A tyrosine near the N-terminus of the target, a helix-turn-helix transcriptional regulator from Eubacteriales, offered both an aromatic ring to lean on and a hydroxyl for hydrogen bonding. It belonged to a largely helical site that mixed hydrophobic side chains with aspartates. All structures and binding changes described here came from computer prediction, with nothing measured at the bench.

Target sequence: MAMSYNDKIIKECIKQNIKKYRVTNELTQSQVCEAIGTSRTTYTKWECGDSMPNIVQLAKLGMIYGVKTDAFLDGMDQFSVAYGYNELYGEKYLSDLSDDERYIVMKYRMLNKSDKKKLKDFIESNISNRE

Starting binder: GITQEEAEELIEERGDAAMEIIYALLDEFQKVNFNPDLSDEEKAKQVKELIREMKKVLQIFDRTLEALEEEAAA

Modelled complex:
Amino acid sequence: MAMSYNDKIIKECIKQNIKKYRVTNELTQSQVCEAIGTSRTTYTKWECGDSMPNIVQLAKLGMIYGVKTDAFLDGMDQFSVAYGYNELYGEKYLSDLSDDERYIVMKYRMLNKSDKKKLKDFIESNISNRE
Amino acid sequence: GITQEEAEELIEERGDAAMEIIYALLDEFQKVNFNPDLSDEEKAKQVKELIREMKKVLQIFDRTLEALEEEAAA
């Protein structure tokens, strides 16, 4: 059975925050694995989004990174936009998007109707000029 | 007082319970995002509220964890 939309959203959010906080604290994956007592295989699955830590494991990561457990859900509304797009248009399309492209999609959804139209017109005009 | 083993067991049980609540909120999250009757603005507002509720669940878990660890250390 394919991974549910809900699993994809929370796993992507946790994956991105785990990596962000590790890099911010200048730690290697091996150092984190040793500190929390998990296998490298298990930890790698967390950072690639194939699984996620349970709540206790998230709390342990938070202690290492100096953040509260709820910090691992930071930005989840932005990931919701990106993964909603994937469910509508297919996983391959979203897997090809860069971080910048995902950011643009998230910001586009926040625009009002008038500004969405202006942006679409700008994009179409510039693509047509290339032809 | 509780032993360290008792605290660890309670922490695991509370973590499991917290995760069950989060998955229930994620079910609502999906309903909002795939609701064709909601505008993008309405979806964003309801999604933010659901995420706030998920964060509250984790904040409660953190307080419970701290309380149980303090009790075991006493």
């Amino acid at each position: 059975m394919a991974m549910s939309y809900n699993d994809k959203i929370i796993k992507e959010c946790i994956k991105q925050n785990i990596k962000k906080y590790r890099v911010t604290n200048e730690l290697t994956q091996s150092q984190v694995c040793e500190a929390i007592g998990t296998s490298r295989t298990t930890y790698t699955k967390w950072e690639c989004g194939d699984s996620m830590p349970n709540i206790v494991q998230l709390a342990k990561l938070g202690m290492i990174y100096g953040v509260k457990t709820d910090a691992f859900l930071d930005g989840m509304d932005q990931f919701s936009v990106a993964y909603g797009y994937n469910e509508l248009y297919g996983e391959k399309y979203l897997s090809d998007l860069s971080d910048d492209e995902r950011y643009i999609v998230m910001k586009y959804r926040m625009l009002n109707k008038s500004d969405k139209k202006k942006l679409k017109d700008f994009i179409e005009s510039n693509i047509s000029n290339r032809e | 007082g509780i032993t360290q083993e008792e605290a660890e067991e309670l922490i695991e049980e509370r973590g499991d319970a917290a995760m069950e609540i989060i998955y229930a909120l994620l079910d609502e999250f999906q309903k909002v995002n795939f609701n064709p009757d909601l505008s993008d603005e309405e979806k964003a507002k309801q999604v933010k509220e659901l995420i706030r509720e998920m964060k509250k669940v984790l904040q409660i878990f953190d307080r419970t964890l701290e309380a149980l660890e303090e009790e075991a250390a006493a």

The binder met the target with two helices. Helix 1 ran past that tyrosine, Tyr5, and the target's Asn6 and Ile10. Helix 2 crossed the target's Ile55, Thr69, Asp70, Leu73 and Met76. Each mutant was built on the baseline, the best design up to that point, and compared with it.

## Mutant 1: I11Y, L26M, Q30F

This combination was predicted to weaken binding and was dropped. Binder Met26 kept the leucine's contacts with target Asn6 but traded Ile10 for Ile9 and Met76. Phe30 still lay against target Tyr5 and also reached Ala2, while position 11 only grazed target Val56, before and after. Elsewhere, binder Gln59 lost its hydrogen bond to target Asp70, and binder Phe34 left Glu87. The larger side chains may have shifted how the binder sat.

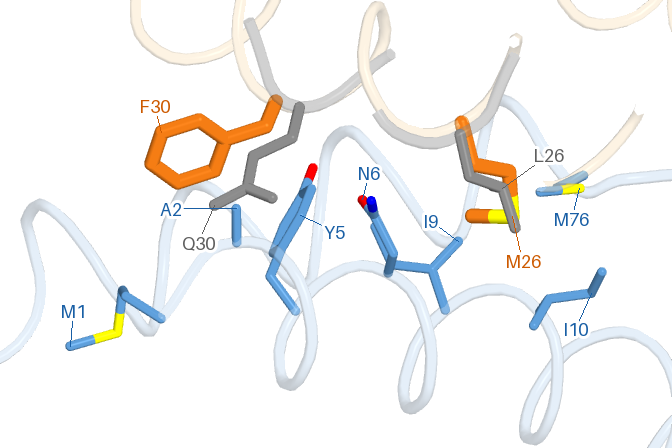
L26M and Q30F near target Tyr5, Asn6, Ile9 and Ile10, with old side chains in gray, new ones in orange and target residues in blue. Here and below, any dashes link polar atoms that lie close in one sampled model; the text follows the consensus of the predictions, so the two can differ.

## Mutant 2: E12L, L26Q, D27N

E12L, L26Q and D27N gave a much poorer predicted binder, so the baseline stood. Locally little changed: binder Leu12 still touched target Val56, and Gln26 and Asn27 both hydrogen-bonded to target Asn6. However, binder Tyr23 lost its hydrogen bond to target Asp7, and packing on target Met52 and Val56 thinned. A polar amide beside the target's hydrophobic Ile10 was one plausible cost, though it was not tested alone.

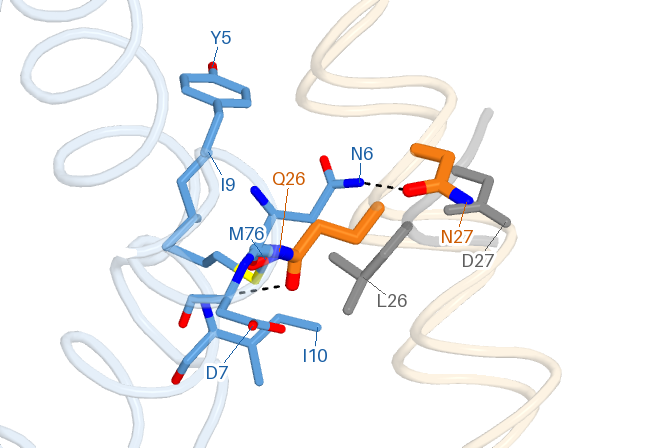
L26Q and D27N beside target Asn6, Asp7 and Ile10.

## Mutant 3: M19I, D62E

With M19I and D62E, the design ranked lower and was set aside. Binder Ile19 retained target Ile55 but fell short of Met52. The longer Glu62 preserved the aspartate's hydrogen bonds to target Thr69, lost its packing there, and remained near the like-charged Asp70. Helix 1 also gave up hydrogen bonds to target Asn6 and Asp7, suggesting a disturbance beyond the substituted positions.

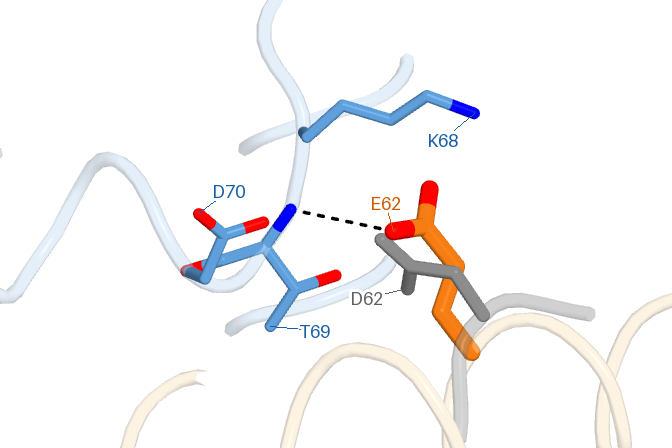
D62E with target Lys68, Thr69 and Asp70.

## Mutant 4: K48N, E69F

These helix 2 substitutions were predicted to be damaging and were not kept. Both lay at the margin of the interface, where binder position 48 brushed target Asp77 and position 69 brushed target Met63, with either set of side chains. The contacts did not explain the result.

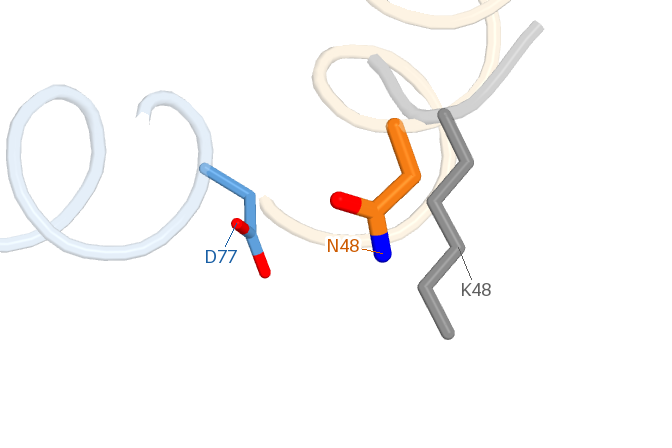
K48N next to target Asp77.

## Mutant 5: K48A, L65K

K48A with L65K was predicted to strengthen binding, and the pair entered the baseline. Binder Ala48 gave up the lysine's faint contact with target Asp77. At position 65, leucine had only skimmed target Ala59 and Met63, whereas lysine rested against Ala59. Lysine can pack with its hydrocarbon stem while keeping its charge in water, which may have suited this edge of the site.

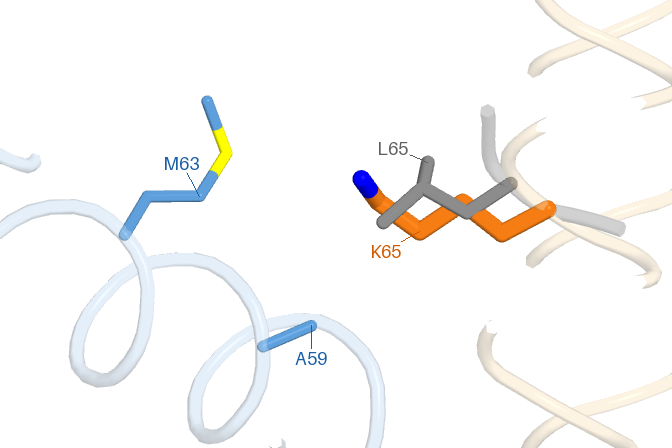
L65K with target Ala59 and Met63.

## Mutant 6: E12M, M19I, D62N

This mutant ranked far lower and was discarded. In the baseline, binder Glu12 lay on target Val56, Met19 on Met52 and Ile55, and Asp62 hydrogen-bonded to Thr69. The mutant could not be placed reliably on the target, so its contacts were unknown. Asparagine would have removed the charge repulsion with target Asp70, but any such benefit did not rescue the combination.

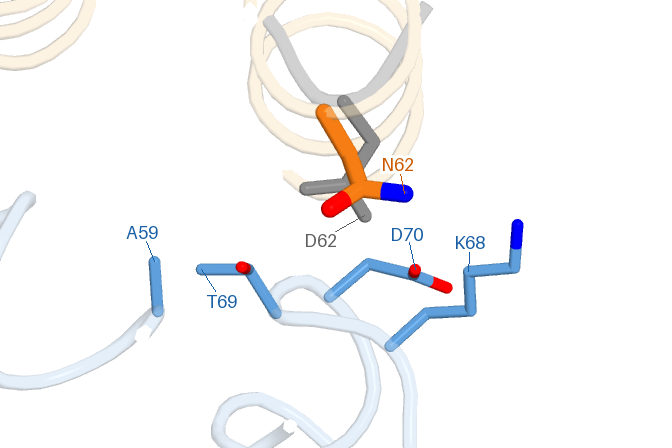
D62N near target Lys68, Thr69 and Asp70.

## Mutant 7: M19R

M19R was predicted to be tolerated, with no real gain, and the baseline kept methionine. Binder Met19 had nestled against target Met52 and Ile55, while arginine made only glancing contact with them. Close packing at this position therefore seemed dispensable.

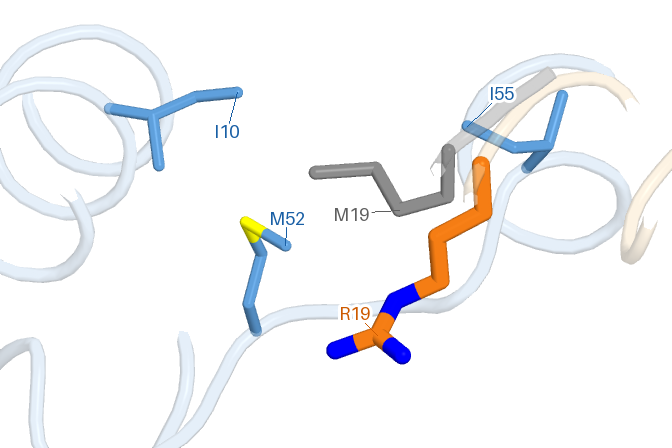
M19R among target Ile10, Met52 and Ile55.

## Mutant 8: E12A, F34Q, F61A

Together, these substitutions were expected to make a much weaker binder, and none was retained. Binder Ala12 hardly reached target Val56. Gln34 lost the phenylalanine's hold on target Tyr5 and Glu87, and Ala61 kept target Ile55 but not Val56. Binder Tyr23 also lost its hydrogen bond to target Asp7. Despite some new contacts elsewhere, removing aromatic rings at both ends of the interface probably left too much hydrophobic surface uncovered.

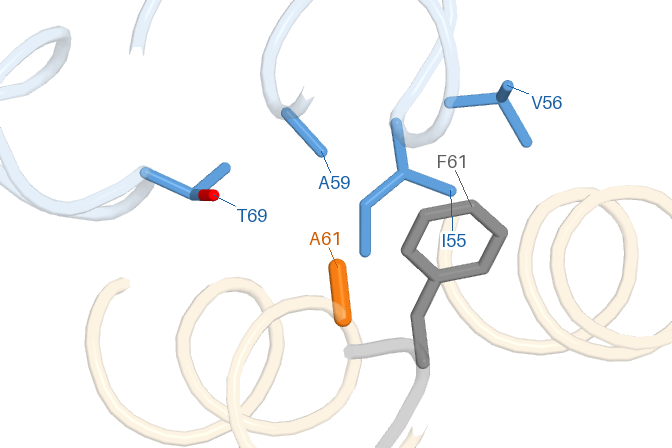
F61A facing target Ile55, Val56 and Ala59.

## Mutant 9: N33T

N33T left predicted binding about level and was not adopted at this step. Binder Thr33 hydrogen-bonded to target Tyr5, as asparagine had, and also packed against it. That gain may have been offset by lost packing on target Met76 and Asp77 and a lost salt bridge between binder Glu66 and target Lys68.

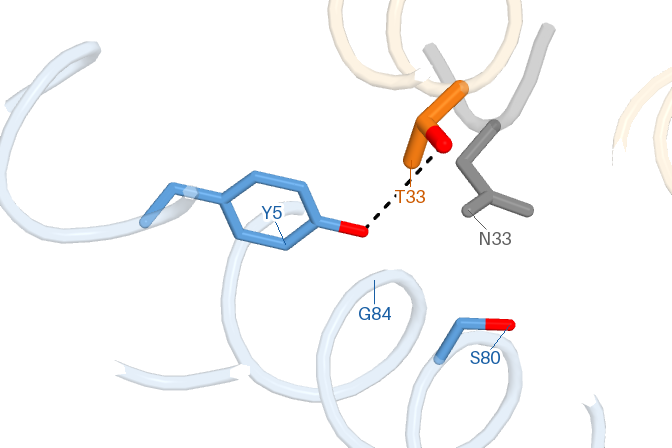
N33T with target Tyr5, Ser80 and Gly84.

## Mutant 10: D40A, K55Y

D40A and K55Y were predicted to be severely damaging, leaving the baseline unchanged. Binder Asp40 had been only marginally in contact, and alanine made no lasting contact. Binder Lys55 had stretched across target Asp70 and Leu73 and formed a salt bridge with Asp74. Tyrosine packed on Leu73 and hydrogen-bonded to its backbone but engaged neither aspartate, and packing on target Met76 and Asp77 also fell away. Losing a positive charge on this acidic patch was the likelier cause.

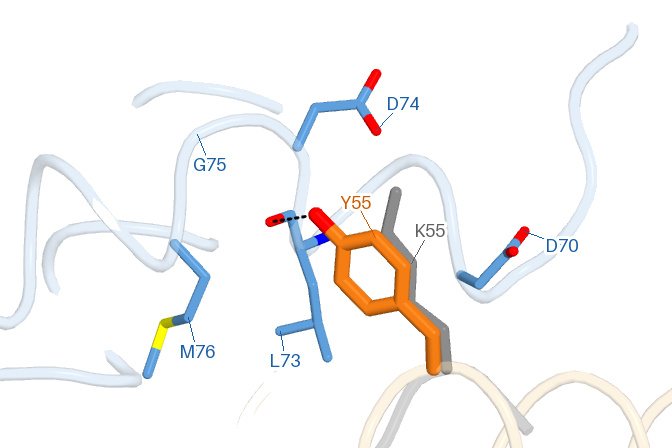
K55Y beside target Asp70, Leu73 and Asp74.

## Mutant 11: M54L, L58S, K65F

A far poorer predicted binder resulted from M54L, L58S and K65F, and it was abandoned. No dependable bound structure emerged. In the baseline, binder Met54 covered target Met76, Lys65 touched Ala59, and Leu58 sat centrally among Ile55, Thr69, Asp70 and Leu73. A small, polar serine would be expected to leave that central space unfilled, although the other substitutions may have contributed.

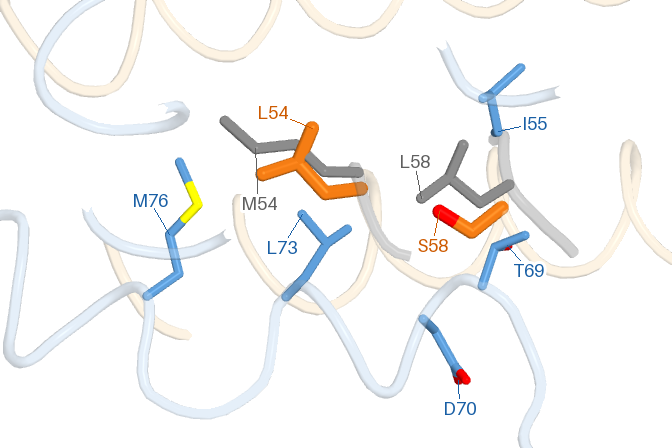
L58S and M54L near target Ile55, Thr69, Leu73 and Met76.

## Mutant 12: F29Q

F29Q was predicted to be advantageous and joined the baseline. Binder Phe29 had pressed against target Ser80, whereas glutamine only brushed Ser80 and Ile9. The new contacts arose elsewhere: binder Phe34 reached target Leu88, and binder Glu41 formed a backbone hydrogen bond with target Arg109. Removing the bulky ring may have let this end of the binder settle differently.

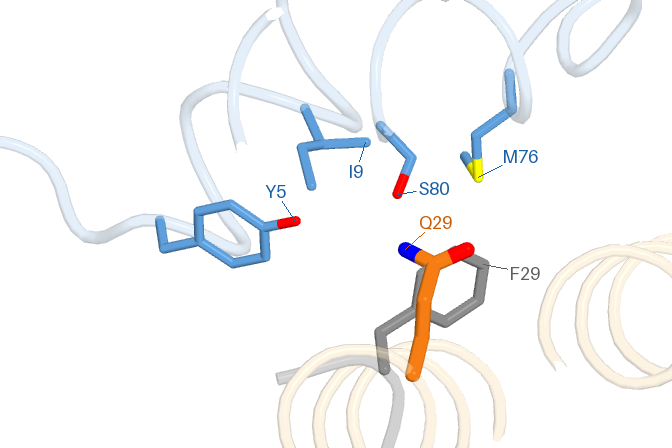
F29Q among target Tyr5, Ile9, Met76 and Ser80.

## Mutant 13: I22L, E41D, L58M

Though chemically conservative, these substitutions were predicted to weaken binding sharply and were rejected. Binder Leu22 lost the isoleucine's light touch on target Ile10. The shorter Asp41 lost the glutamate's contacts with target Arg109, Met110 and Asn112. Met58 kept all the leucine's partners, but helix 1 lost packing on target Asn6, Met52 and Met76. The drop could not be assigned to any one substitution.

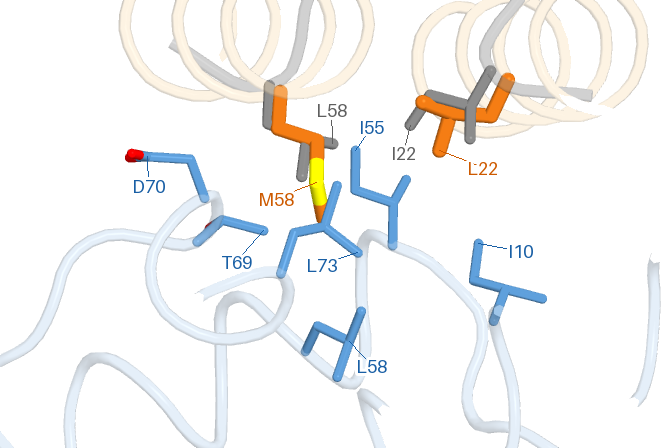
L58M and I22L near target Ile10, Ile55, Thr69 and Leu73.

## Mutant 14: N33T, V47I, I51V

This mutant was a better predicted binder and became the baseline. Binder Val47 had scarcely reached target Ser80, but the larger isoleucine packed against Asp77 and Val81. Val51 maintained contact with target Met76 and Asp77. Thr33 exchanged the asparagine's hydrogen bonds to target Tyr5, Ser80 and Arg109 for packing on Gly84, and binder Gln29 now hydrogen-bonded to Ser80. Binder Glu41 lost its bond to Arg109. A closer fit along this target helix may have outweighed the lost polar contacts.

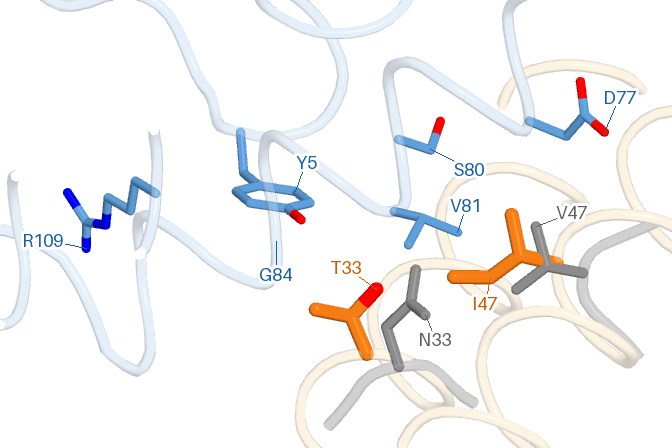
N33T and V47I near target Asp77, Ser80, Val81 and Gly84.

## Mutant 15: T33N, I47L, K55H

T33N, I47L and K55H ranked lower and were not carried forward. Binder Asn33 hydrogen-bonded to the backbone of target Ser80 instead of packing on Gly84, and Leu47 drew back from target Asp77 and Val81. His55 hydrogen-bonded to target Asp70 but lacked the lysine's salt bridges to Asp70 and Asp74. Histidine is mostly uncharged at neutral pH, so both poorer charge pairing and looser packing could have contributed.

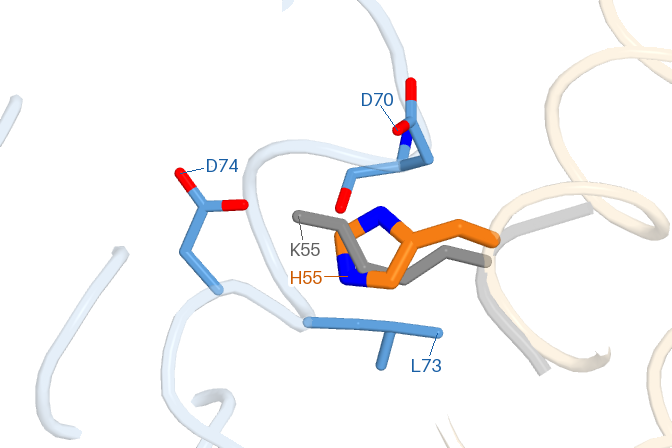
K55H with target Asp70, Leu73 and Asp74.

## Mutant 16: A48K

Restoring lysine with A48K made no appreciable difference to predicted binding, and alanine stayed. Either binder side chain only grazed target Asp77, and binder Glu12 slipped off target Val56 without evident cost. The result hinted that L65K had supplied the gain in mutant 5, although the background had since changed.

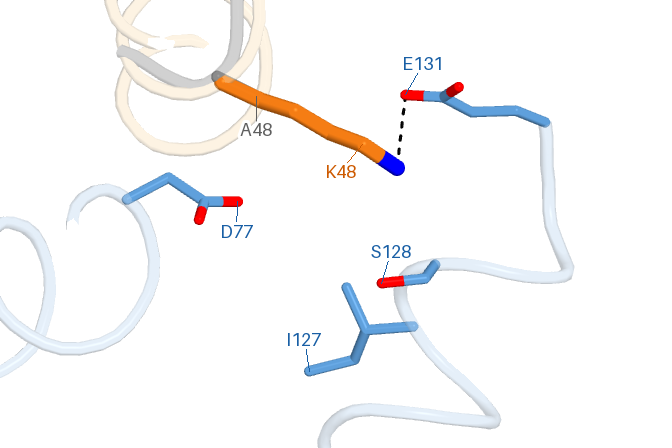
A48K with target Asp77, Ile127, Ser128 and Glu131.

## Mutant 17: L26W, Q30M, F61W

The design bearing these substitutions was expected to be a far weaker binder and did not replace the baseline. Binder Trp26 spread beyond the leucine's partners, target Asn6 and Ile10, to Asp7, Ile9 and Met76. Trp61 added target Val56 and Ala59 to Ile55, while Met30 left target Tyr5 for Tyr83. Meanwhile, binder Glu12, Met19 and Tyr23 all lost packing. The large rings may have propped helix 1 away from the target despite touching more of it themselves.

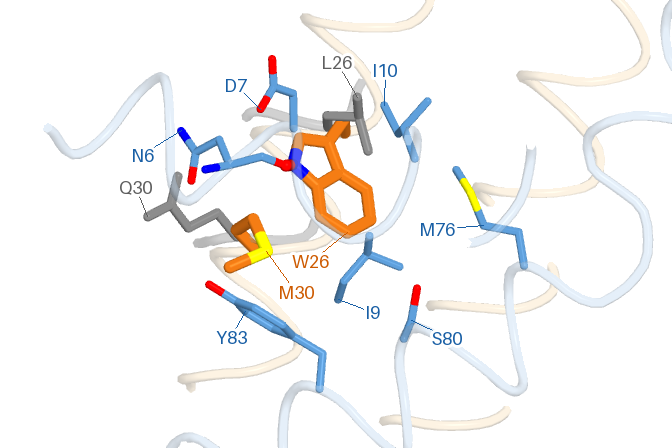
L26W and Q30M near target Asn6, Ile9, Ile10 and Tyr83.

## The resulting design

The best design overall was mutant 14, carrying F29Q, N33T, V47I, K48A, I51V and L65K. It ranked far higher than the starting binder, and its interface was predicted with confidence.

Final binder: GITQEEAEELIEERGDAAMEIIYALLDEQQKVTFNPDLSDEEKAKQIAELVREMKKVLQIFDRTKEALEEEAAA

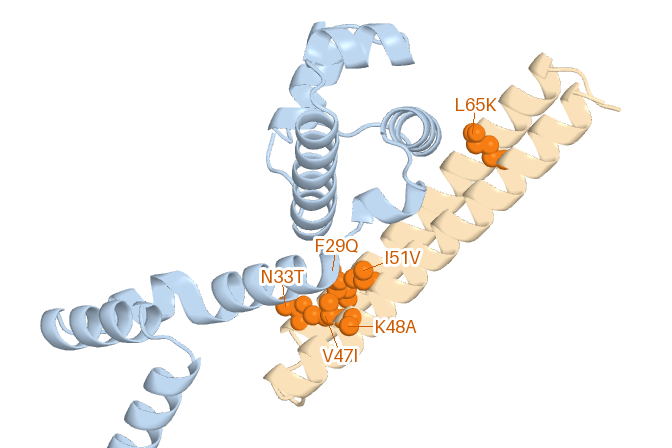
The whole final complex, with the target in pale blue, the binder in pale orange and side chains that differ from the start as orange spheres.

## What the predictions favored

The predictions favored moderately sized hydrophobic side chains at the center: binder Leu58 against target Ile55, Thr69 and Leu73, Leu26 against Asn6 and Ile10, and Met54 and Val51 over Met76. Binder Phe61 on target Ile55 and Phe34 on Tyr5 and Leu88 flanked that core. Most of these positions changed only in combination, so their individual importance remained an inference.

Around the core, the favored design placed binder Lys55 by target Asp70 and Asp74, Asp62 at Thr69, and Tyr23 and Asp27 within hydrogen-bonding reach of Asp7 and Asn6. Near target Ser80, glutamine was preferred to phenylalanine at binder position 29. The other gains came in mutants that put binder Lys65 on target Ala59, or Ile47 on Val81 together with Thr33 on Gly84. Binder positions 19 and 48 each had some latitude.

The combinations to avoid, by these predictions, were those that removed the charge at binder position 55, put polar residues at 26 or 58, stripped both flanking phenylalanines, or crowded tryptophans into 26 and 61.